Student: A phenylalanine sits on a helix of the target, amid greasy side chains bordered by arginines and lysines. What does a binder need to fit there? The target is a DUF7674 domain-containing protein from Bacteroidota.

Target sequence: MKNQVTTVYKQAERFAEITKKAIITGNITRAKKCLDLAERLFATGSQETKNAISNVYIFSVSSFMELRHCSISNLFPKLLKAEYIKQINTSGV

Starting minibinder: DEDEVVKELKEILKELKKDNPNPEVFDELEAAIERYLNSGDKEAAIRALIKLIKQLFKVHSPFGRAIFELILDIILEYDRRRRRRRRRR

The predicted pose of the binder on its target:
């Protein structure tokens, strides 16, 4: 159990790094492909997979984009954008 | 150009292997990519590479399949660019 949970969160972490690399190099087509794949995982995945996308992938990519002043609303697909908005509303007291 | 796409693939594979309990899957894929890049018969080599990726899709979790789908997209983009450069009209 421990190895499976670690592997899923590790995969989300690695996928976030791959997505951030595409964004920083200006490869928007690749960045959108990465985000579409993450959206499908979030939509159809197990609760463990959804948690990894929400808690690791979205958090990491959105934080990176905010620091770089990149438009999340133009890049994130519908479900990932909704989850991001939920996160900032929960944390913005 | 083509070196940038190959560099992108290698960076992705390196990232995916970090702290991965089953890195041999990515080593096998990396070897197949190298064979394609070095092949004198790119048409046969790309078909073999696609077949390997499709087999990997069947044995991995949805997260793993998404990652292999990304890799396939990059490889096919590289192959399309290679074919356009060699085509004459």
């Amino acid at each position: 159990m421990k190895n499976q949970v670690t592997t899923v969160y590790k995969q989300a972490e690695r996928f976030a790094e791959i997505t951030k690399k595409a964004i920083i190099t200006g490869n928007i087509t690749r960045a959108k492909k990465c985000l579409d794949l993450a959206e499908r995982l979030f939509a159809t995945g197990s609760q463990e997979t959804k948690n990894a996308i929400s808690n690791v992938y979205i958090f990491s990519v959105s934080s990176f984009m905010e620091l770089r002043h990149c438009s999340i609303s133009n890049l994130f697909p519908k479900l990932l954008k909704a989850e991001y908005i939920k996160q900032i509303n929960t944390s913005g007291v | 150009d083509e070196d940038e796409v190959v560099k992108e693939l290698k960076e992705i594979l390196k990232e995916l292997k970090k702290d991965n309990p089953n890195p041999e899957v990515f080593d096998e894929l990396e070897a197949a990519i190298e064979r394609y890049l070095n092949s004198g018969d790119k048409e046969a080599a790309i078909r073999a590479l696609i077949k390997l990726i499709k087999q990997l899709f069947k044995v991995h979790s949805p997260f793993g399949r998404a990652i292999f789908e990304l890799i396939l997209d990059i490889i096919l983009e590289y192959d399309r660019r290679r074919r356009r450069r060699r085509r004459r009209r």

Tutor: Every structure here is computed, and each effect on binding comes from a calculated rating of the interface rather than an experiment. The binder's first helix lies against target Arg14, Ile18 and Arg30. Its fourth runs from that phenylalanine, target Phe15, past Leu41 and Leu37 to Arg30. Each trial changes the binder and is compared with the baseline, the best design so far.

Student: What happens with glutamate 15 to glutamine and phenylalanine 63 to leucine?

Tutor: Predicted binding is about the same, so the baseline stays. Binder Gln15 trades a salt bridge with target Arg14 for a backbone hydrogen bond. In the fourth helix, Leu63 reaches target Val8 but leaves target Phe15, which binder Ile67 now touches. The gains and losses may cancel.

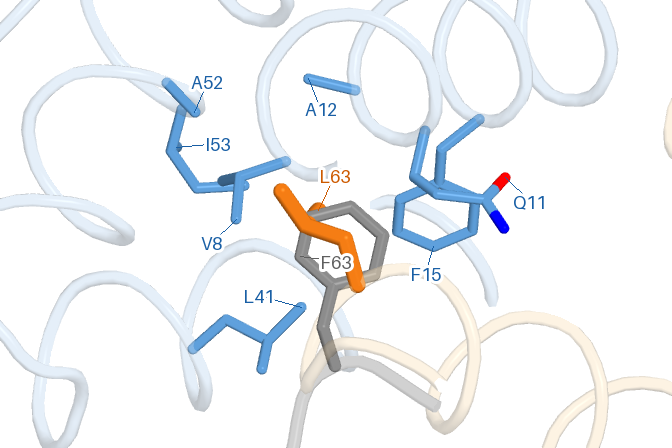
Binder phenylalanine 63 to leucine near target Val8, Phe15 and Leu41, with the old side chain gray, the new orange and the target blue. Dashes in these pictures mark polar contacts in a single prediction; only those that persist from model to model count as bonds in the text.

Student: And glutamate 8 to leucine with glutamate 15 to tryptophan?

Tutor: Predicted affinity is much lower. Both first-helix glutamates lose salt bridges: Leu8 only grazes target Arg30, while Trp15 rests on target Arg14 and Ile18. Greasy side chains probably make poor partners for this charged border.

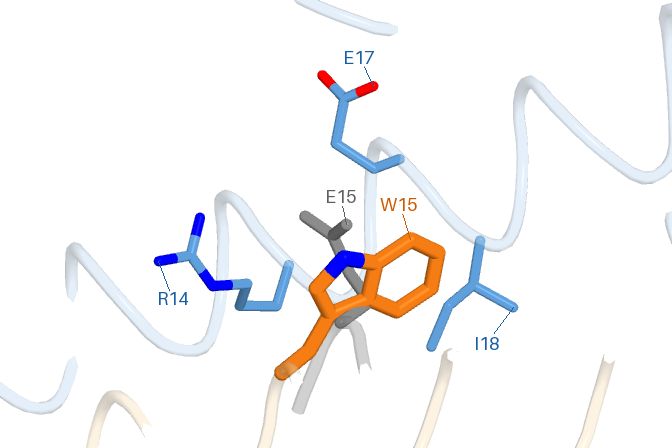
Binder glutamate 15 to tryptophan beside target Arg14, Glu17 and Ile18.

Student: How about aspartate 1 to serine and leucine 56 to threonine?

Tutor: Predicted binding is stronger, and this becomes the baseline. Neither position, at the chain's start or in the third helix, holds a lasting target contact before or after. Binder Phe63 gains target Ala52 and binder Ile67 gains target Phe15, so the effect may be indirect.

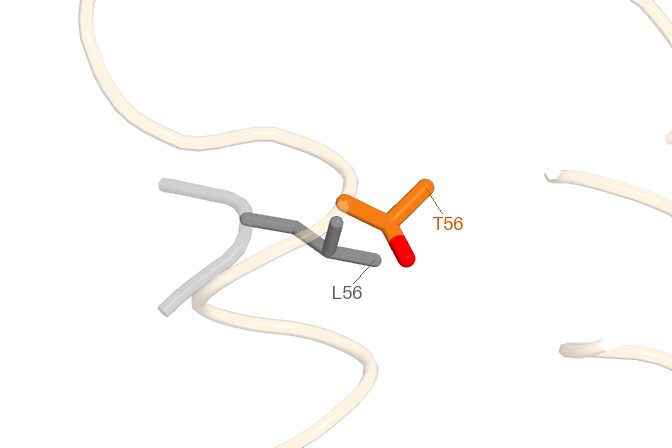
Binder leucine 56 to threonine, with the old binder overlaid on the new pose and no target residue near enough to draw.

Student: What of glutamate 15 to glutamine with isoleucine 67 to methionine?

Tutor: Predicted affinity hardly moves, and neither change is kept. Binder Gln15 gives up the salt bridge to target Arg14 but escapes the like charge of target Glu17. Met67, in the fourth helix, extends from target Phe15 to Arg14 and Ile18. Broader contact need not mean a better fit.

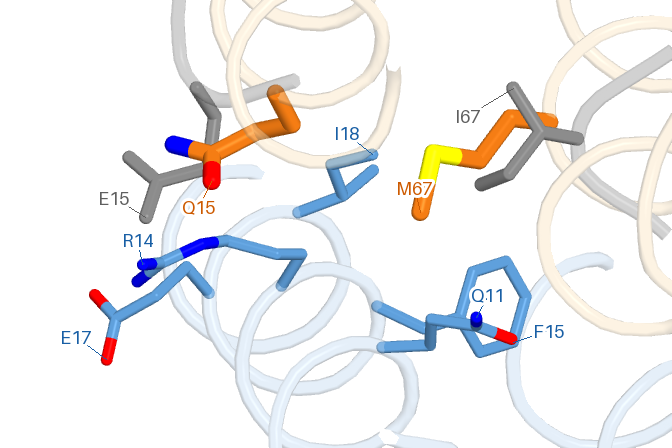
Binder glutamate 15 to glutamine and isoleucine 67 to methionine near target Arg14, Phe15, Glu17 and Ile18.

Student: Suppose we combine glutamate 15 to glutamine, phenylalanine 63 to isoleucine, glycine 64 to threonine and phenylalanine 68 to leucine?

Tutor: That gives higher predicted affinity, and all four enter the baseline. Binder Gln15 hydrogen-bonds to target Arg14, with no repulsion from target Glu17. Ile63 covers less ground than phenylalanine but keeps target Gln11, Ala12 and Phe15, while binder Ile67 adds target Ile18. Position 64 still only brushes target Gln11, and 68 stays out of contact. The helix may seat better, though no single change can take the credit.

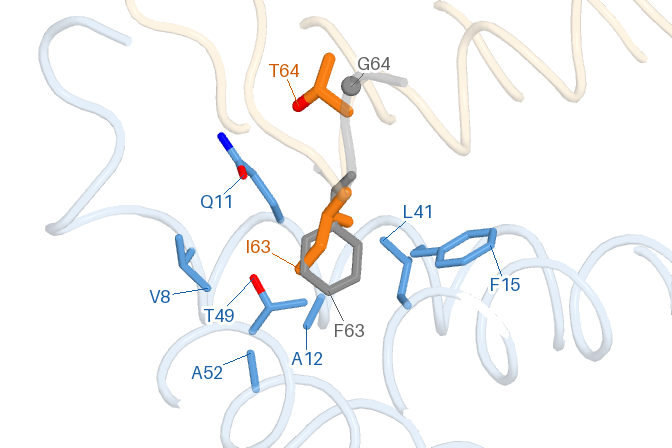
Binder phenylalanine 63 to isoleucine and glycine 64 to threonine near target Gln11, Ala12, Phe15 and Leu41.

Student: What about isoleucine 63 to serine and leucine 70 to aspartate?

Tutor: Predicted binding is far weaker, and the binder has no reliable placement. Its Ile63 lay against target Ala12 and Phe15, and its Leu70 against target Arg30, Lys33, Cys34 and Leu37. Polar replacements presumably strip the fourth helix of its hydrophobic grip.

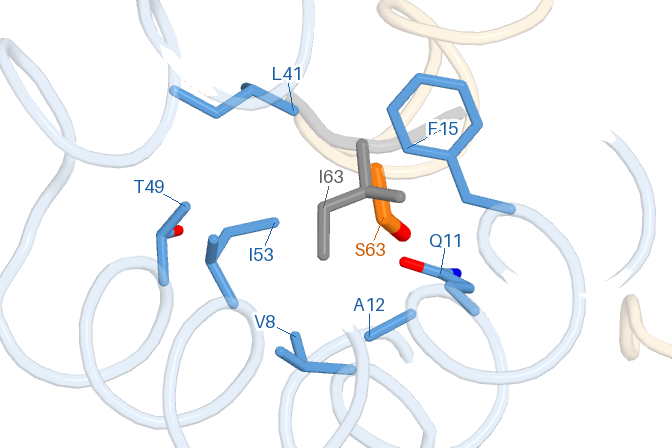
Binder isoleucine 63 to serine, overlaid on the earlier pose near target Ala12, Phe15 and Leu41.

Student: Take aspartate 19 to glutamine, alanine 66 to lysine, isoleucine 67 to threonine and glutamate 77 to arginine.

Tutor: Predicted affinity falls sharply, and the pose is uncertain. Binder Asp19, in a loop, and Glu77 formed salt bridges with target Arg14 and Arg30. Binder Ala66 touched target Leu41, and Ile67 touched target Phe15 and Ile18. Adding positive charge near a basic target while removing greasy surface is a likely cause.

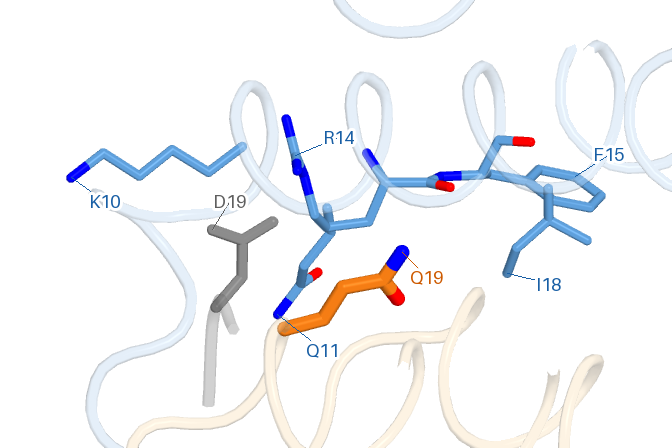
Binder aspartate 19 to glutamine, overlaid on the earlier pose near target Lys10 and Arg14.

Student: And glutamate 11 to histidine with aspartate 19 to asparagine?

Tutor: The pair makes predicted binding stronger and joins the baseline. Binder Glu11 had no stable partner, whereas His11 lies against target Ile18 and Lys21. Asn19 loses the salt bridge to target Arg14, but binder Gln15 and Lys18 make backbone hydrogen bonds with that arginine. These new contacts may outweigh the lost charge pair.

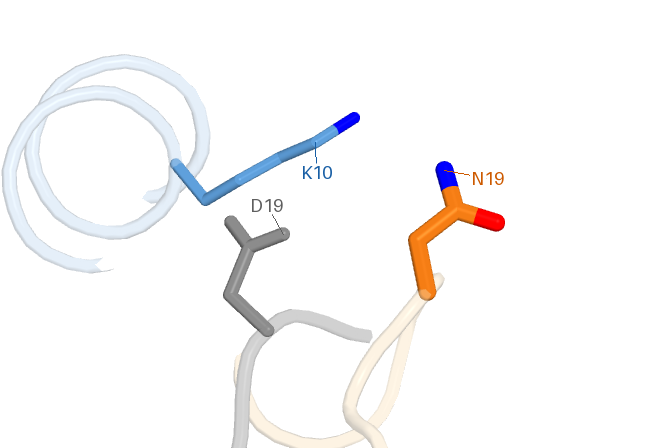
Binder aspartate 19 to asparagine near target Lys10, with the old binder overlaid on the new pose.

Student: What follows from histidine 11 to phenylalanine, serine 61 to glycine, isoleucine 67 to methionine and isoleucine 74 to alanine?

Tutor: Predicted affinity is essentially unchanged, so the baseline holds. Binder Phe11 keeps target Ile18 and Lys21, suggesting that either ring serves. Gly61 loses a loop hydrogen bond to target Gln11, and Ala74 scarcely reaches target Arg30. Met67 spreads to target Gln11 and Arg14, perhaps compensating.

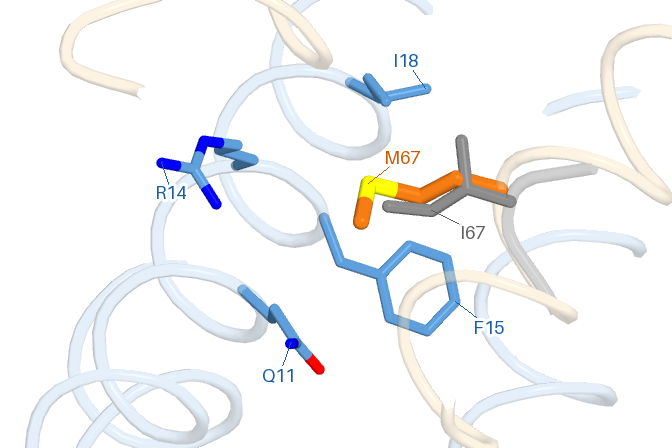
Binder isoleucine 67 to methionine beside target Gln11, Arg14, Phe15 and Ile18.

Student: Consider glutamate 8 to arginine, glutamine 15 to phenylalanine, asparagine 20 to glutamine and isoleucine 63 to threonine.

Tutor: Much weaker binding is predicted, with no dependable pose. Binder Glu8 paired with target Arg30, which an arginine should repel. Gln15 bonded to target Arg14, while Asn20 only skimmed it. Threonine also brings a hydroxyl to where Ile63, in this baseline, meets target Gln11, Ala12, Phe15, Leu41 and Thr49. Several changes could share the blame.

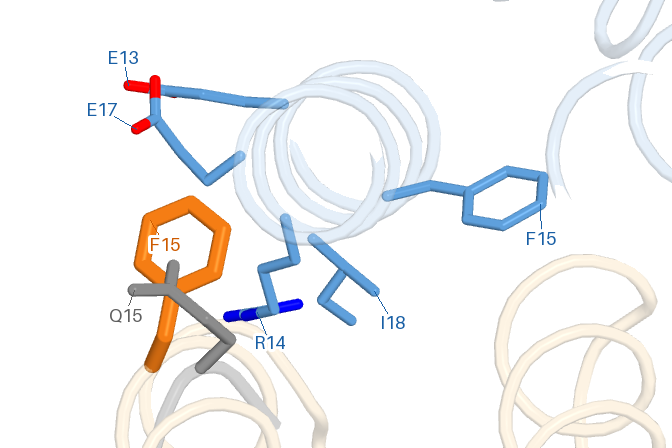
Binder glutamine 15 to phenylalanine, overlaid on the earlier pose near target Arg14, Glu17 and Ile18.

Student: How do histidine 11 to glutamate, proline 62 to phenylalanine, isoleucine 63 to tyrosine and threonine 64 to asparagine fare?

Tutor: They leave predicted affinity far lower. Binder Glu11 loses target Ile18 and Lys21. Phe62 settles against target Leu41, which proline only grazed, but Tyr63 retains just target Gln11 and Phe15, and Asn64 drifts from target Gln11. The backbone hydrogen bonds to target Arg14 also go. Adjacent bulky rings may unseat the helix.

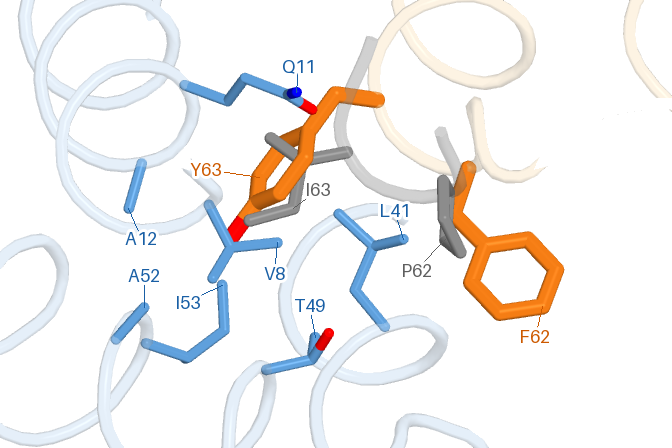
Binder proline 62 to phenylalanine and isoleucine 63 to tyrosine near target Gln11, Ala12, Leu41 and Thr49.

Student: What about leucine 37 to isoleucine with isoleucine 67 to methionine?

Tutor: Predicted binding weakens greatly. Binder position 37, in the second helix, stays clear of the target, and Met67 adds target Arg14. Binder Ala66 loses target Leu41, and Glu69 its packing against target Leu37. Methionine was tolerated in other combinations, so isoleucine may disturb the binder's fold, but the contacts don't settle it.

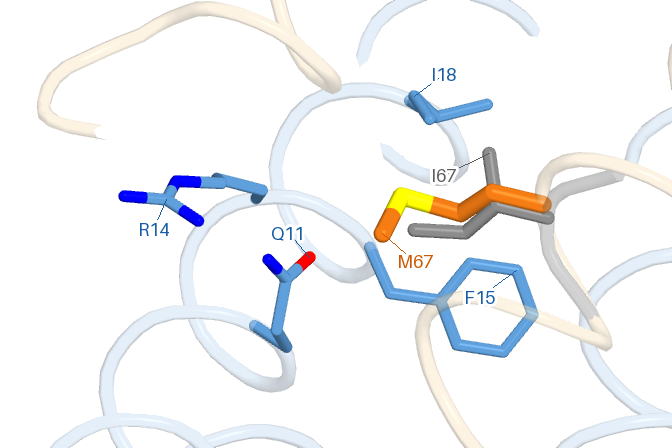
Binder isoleucine 67 to methionine among target Gln11, Arg14, Phe15 and Ile18.

Student: And isoleucine 63 to valine with isoleucine 67 to methionine?

Tutor: There is a large drop in predicted affinity. The shorter Val63 loses target Ala12 and Thr49, although Met67 gains target Gln11 and Arg14. The backbone hydrogen bonds to target Arg14 vanish, and binder Lys18 sits near its like charge. Valine may underfill its spot, though this trial doesn't isolate it.

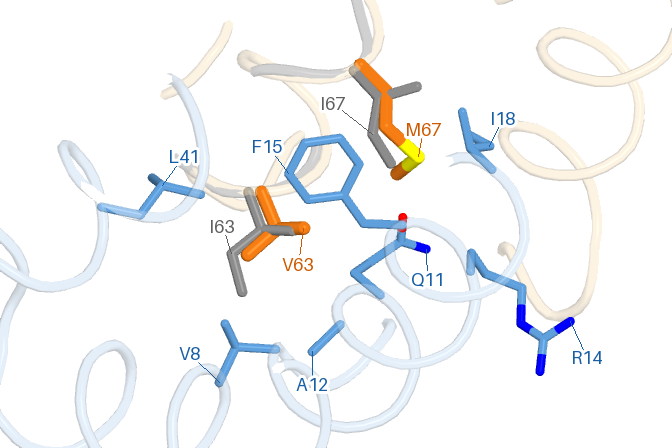
Binder isoleucine 63 to valine and isoleucine 67 to methionine near target Ala12, Arg14, Phe15 and Leu41.

Student: Now take asparagine 20 to glutamine, proline 62 to histidine, isoleucine 63 to serine and isoleucine 67 to valine.

Tutor: Predicted binding is much weaker, and no trustworthy pose emerges. Binder Asn20 and Pro62 were marginal contacts, but both isoleucines pressed on target Phe15. Shrinking them together probably leaves that ring poorly covered.

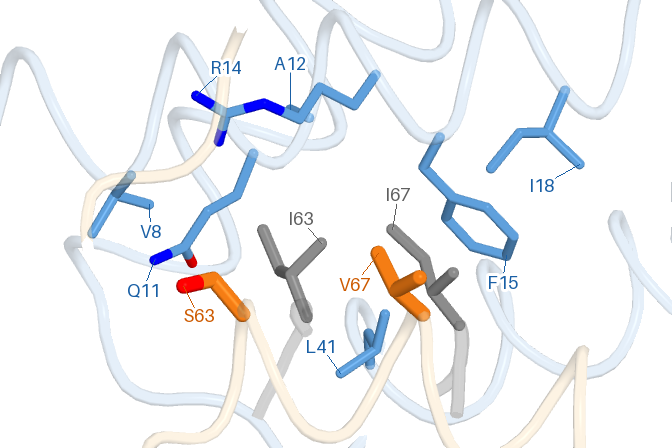
Binder isoleucine 63 to serine and isoleucine 67 to valine, overlaid on the earlier pose near target Ala12, Phe15 and Ile18.

Student: What do glutamine 15 to leucine and asparagine 20 to threonine do?

Tutor: They lower predicted affinity substantially. Binder Leu15 keeps the backbone hydrogen bond to target Arg14 but loses target Glu17. Thr20 no longer skims that arginine, and binder His11 slips off target Ile18. Position 15 seems to prefer a polar side chain between the target's charges, though it never changes alone.

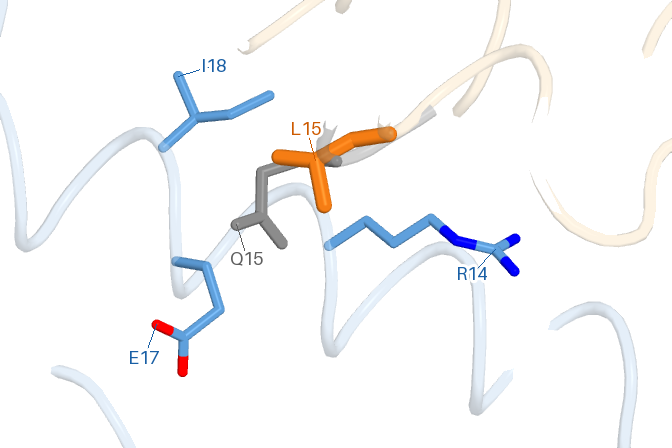
Binder glutamine 15 to leucine beside target Arg14, Glu17 and Ile18.

Student: And isoleucine 12 to glutamate, alanine 66 to glutamate, aspartate 73 to arginine and isoleucine 74 to methionine?

Tutor: Far weaker binding is predicted, and the placement is unresolved. Binder Ile12 and Ala66 touched target Ile18 and Leu41, unlikely homes for a charge. Arg73 replaces a salt bridge to target Lys33 with probable repulsion. Ile74 rested on target Arg30, and methionine's effect there is unclear.

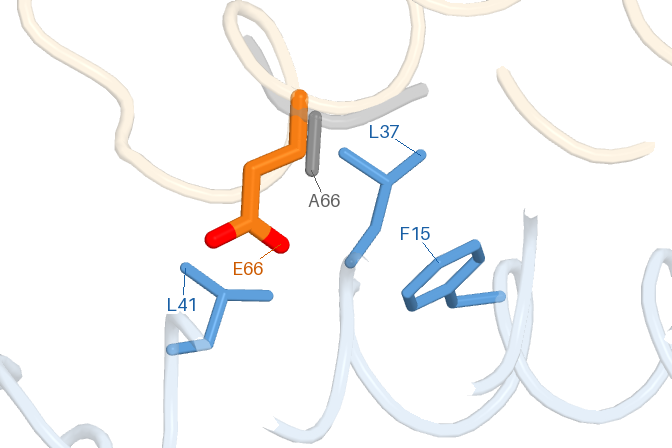
Binder alanine 66 to glutamate, overlaid on the earlier pose near target Phe15, Leu37 and Leu41.

Student: Which design comes out best?

Tutor: The baseline carrying Ser1, His11, Gln15, Asn19, Thr56, Ile63, Thr64 and Leu68. Its predicted binding is much stronger than the starting design's, and its interface is modelled with confidence.

Final sequence: SEDEVVKELKHILKQLKKNNPNPEVFDELEAAIERYLNSGDKEAAIRALIKLIKQTFKVHSPITRAILELILDIILEYDRRRRRRRRRR

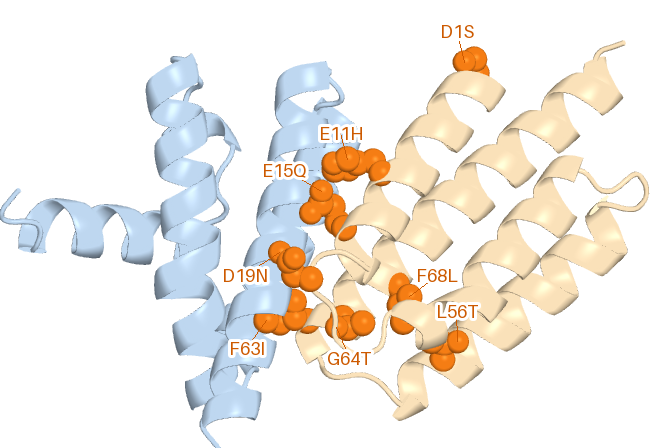
The final complex, with the target pale blue, the binder pale orange and side chains differing from the start as orange spheres.

Student: So what does this target want?

Tutor: The predictions favor a hydrophobic fourth helix: binder Ile63 and Ile67 around target Phe15, a small Ala66 against target Leu41, and Leu70 against target Cys34 and Leu37. On the first helix, they favor Ile12 and a ring at 11 against target Ile18, with polar Gln15 beside target Arg14. At the edge, acidic binder Glu8, Glu69 and Asp73 meet target Arg30, Arg40 and Lys33.

They argue against small or polar residues at binder 63, charges at 12, 66 or 70, greasy residues at 15, and positive charges facing the target's basic border. Since every trial combines changes, these preferences remain inferences.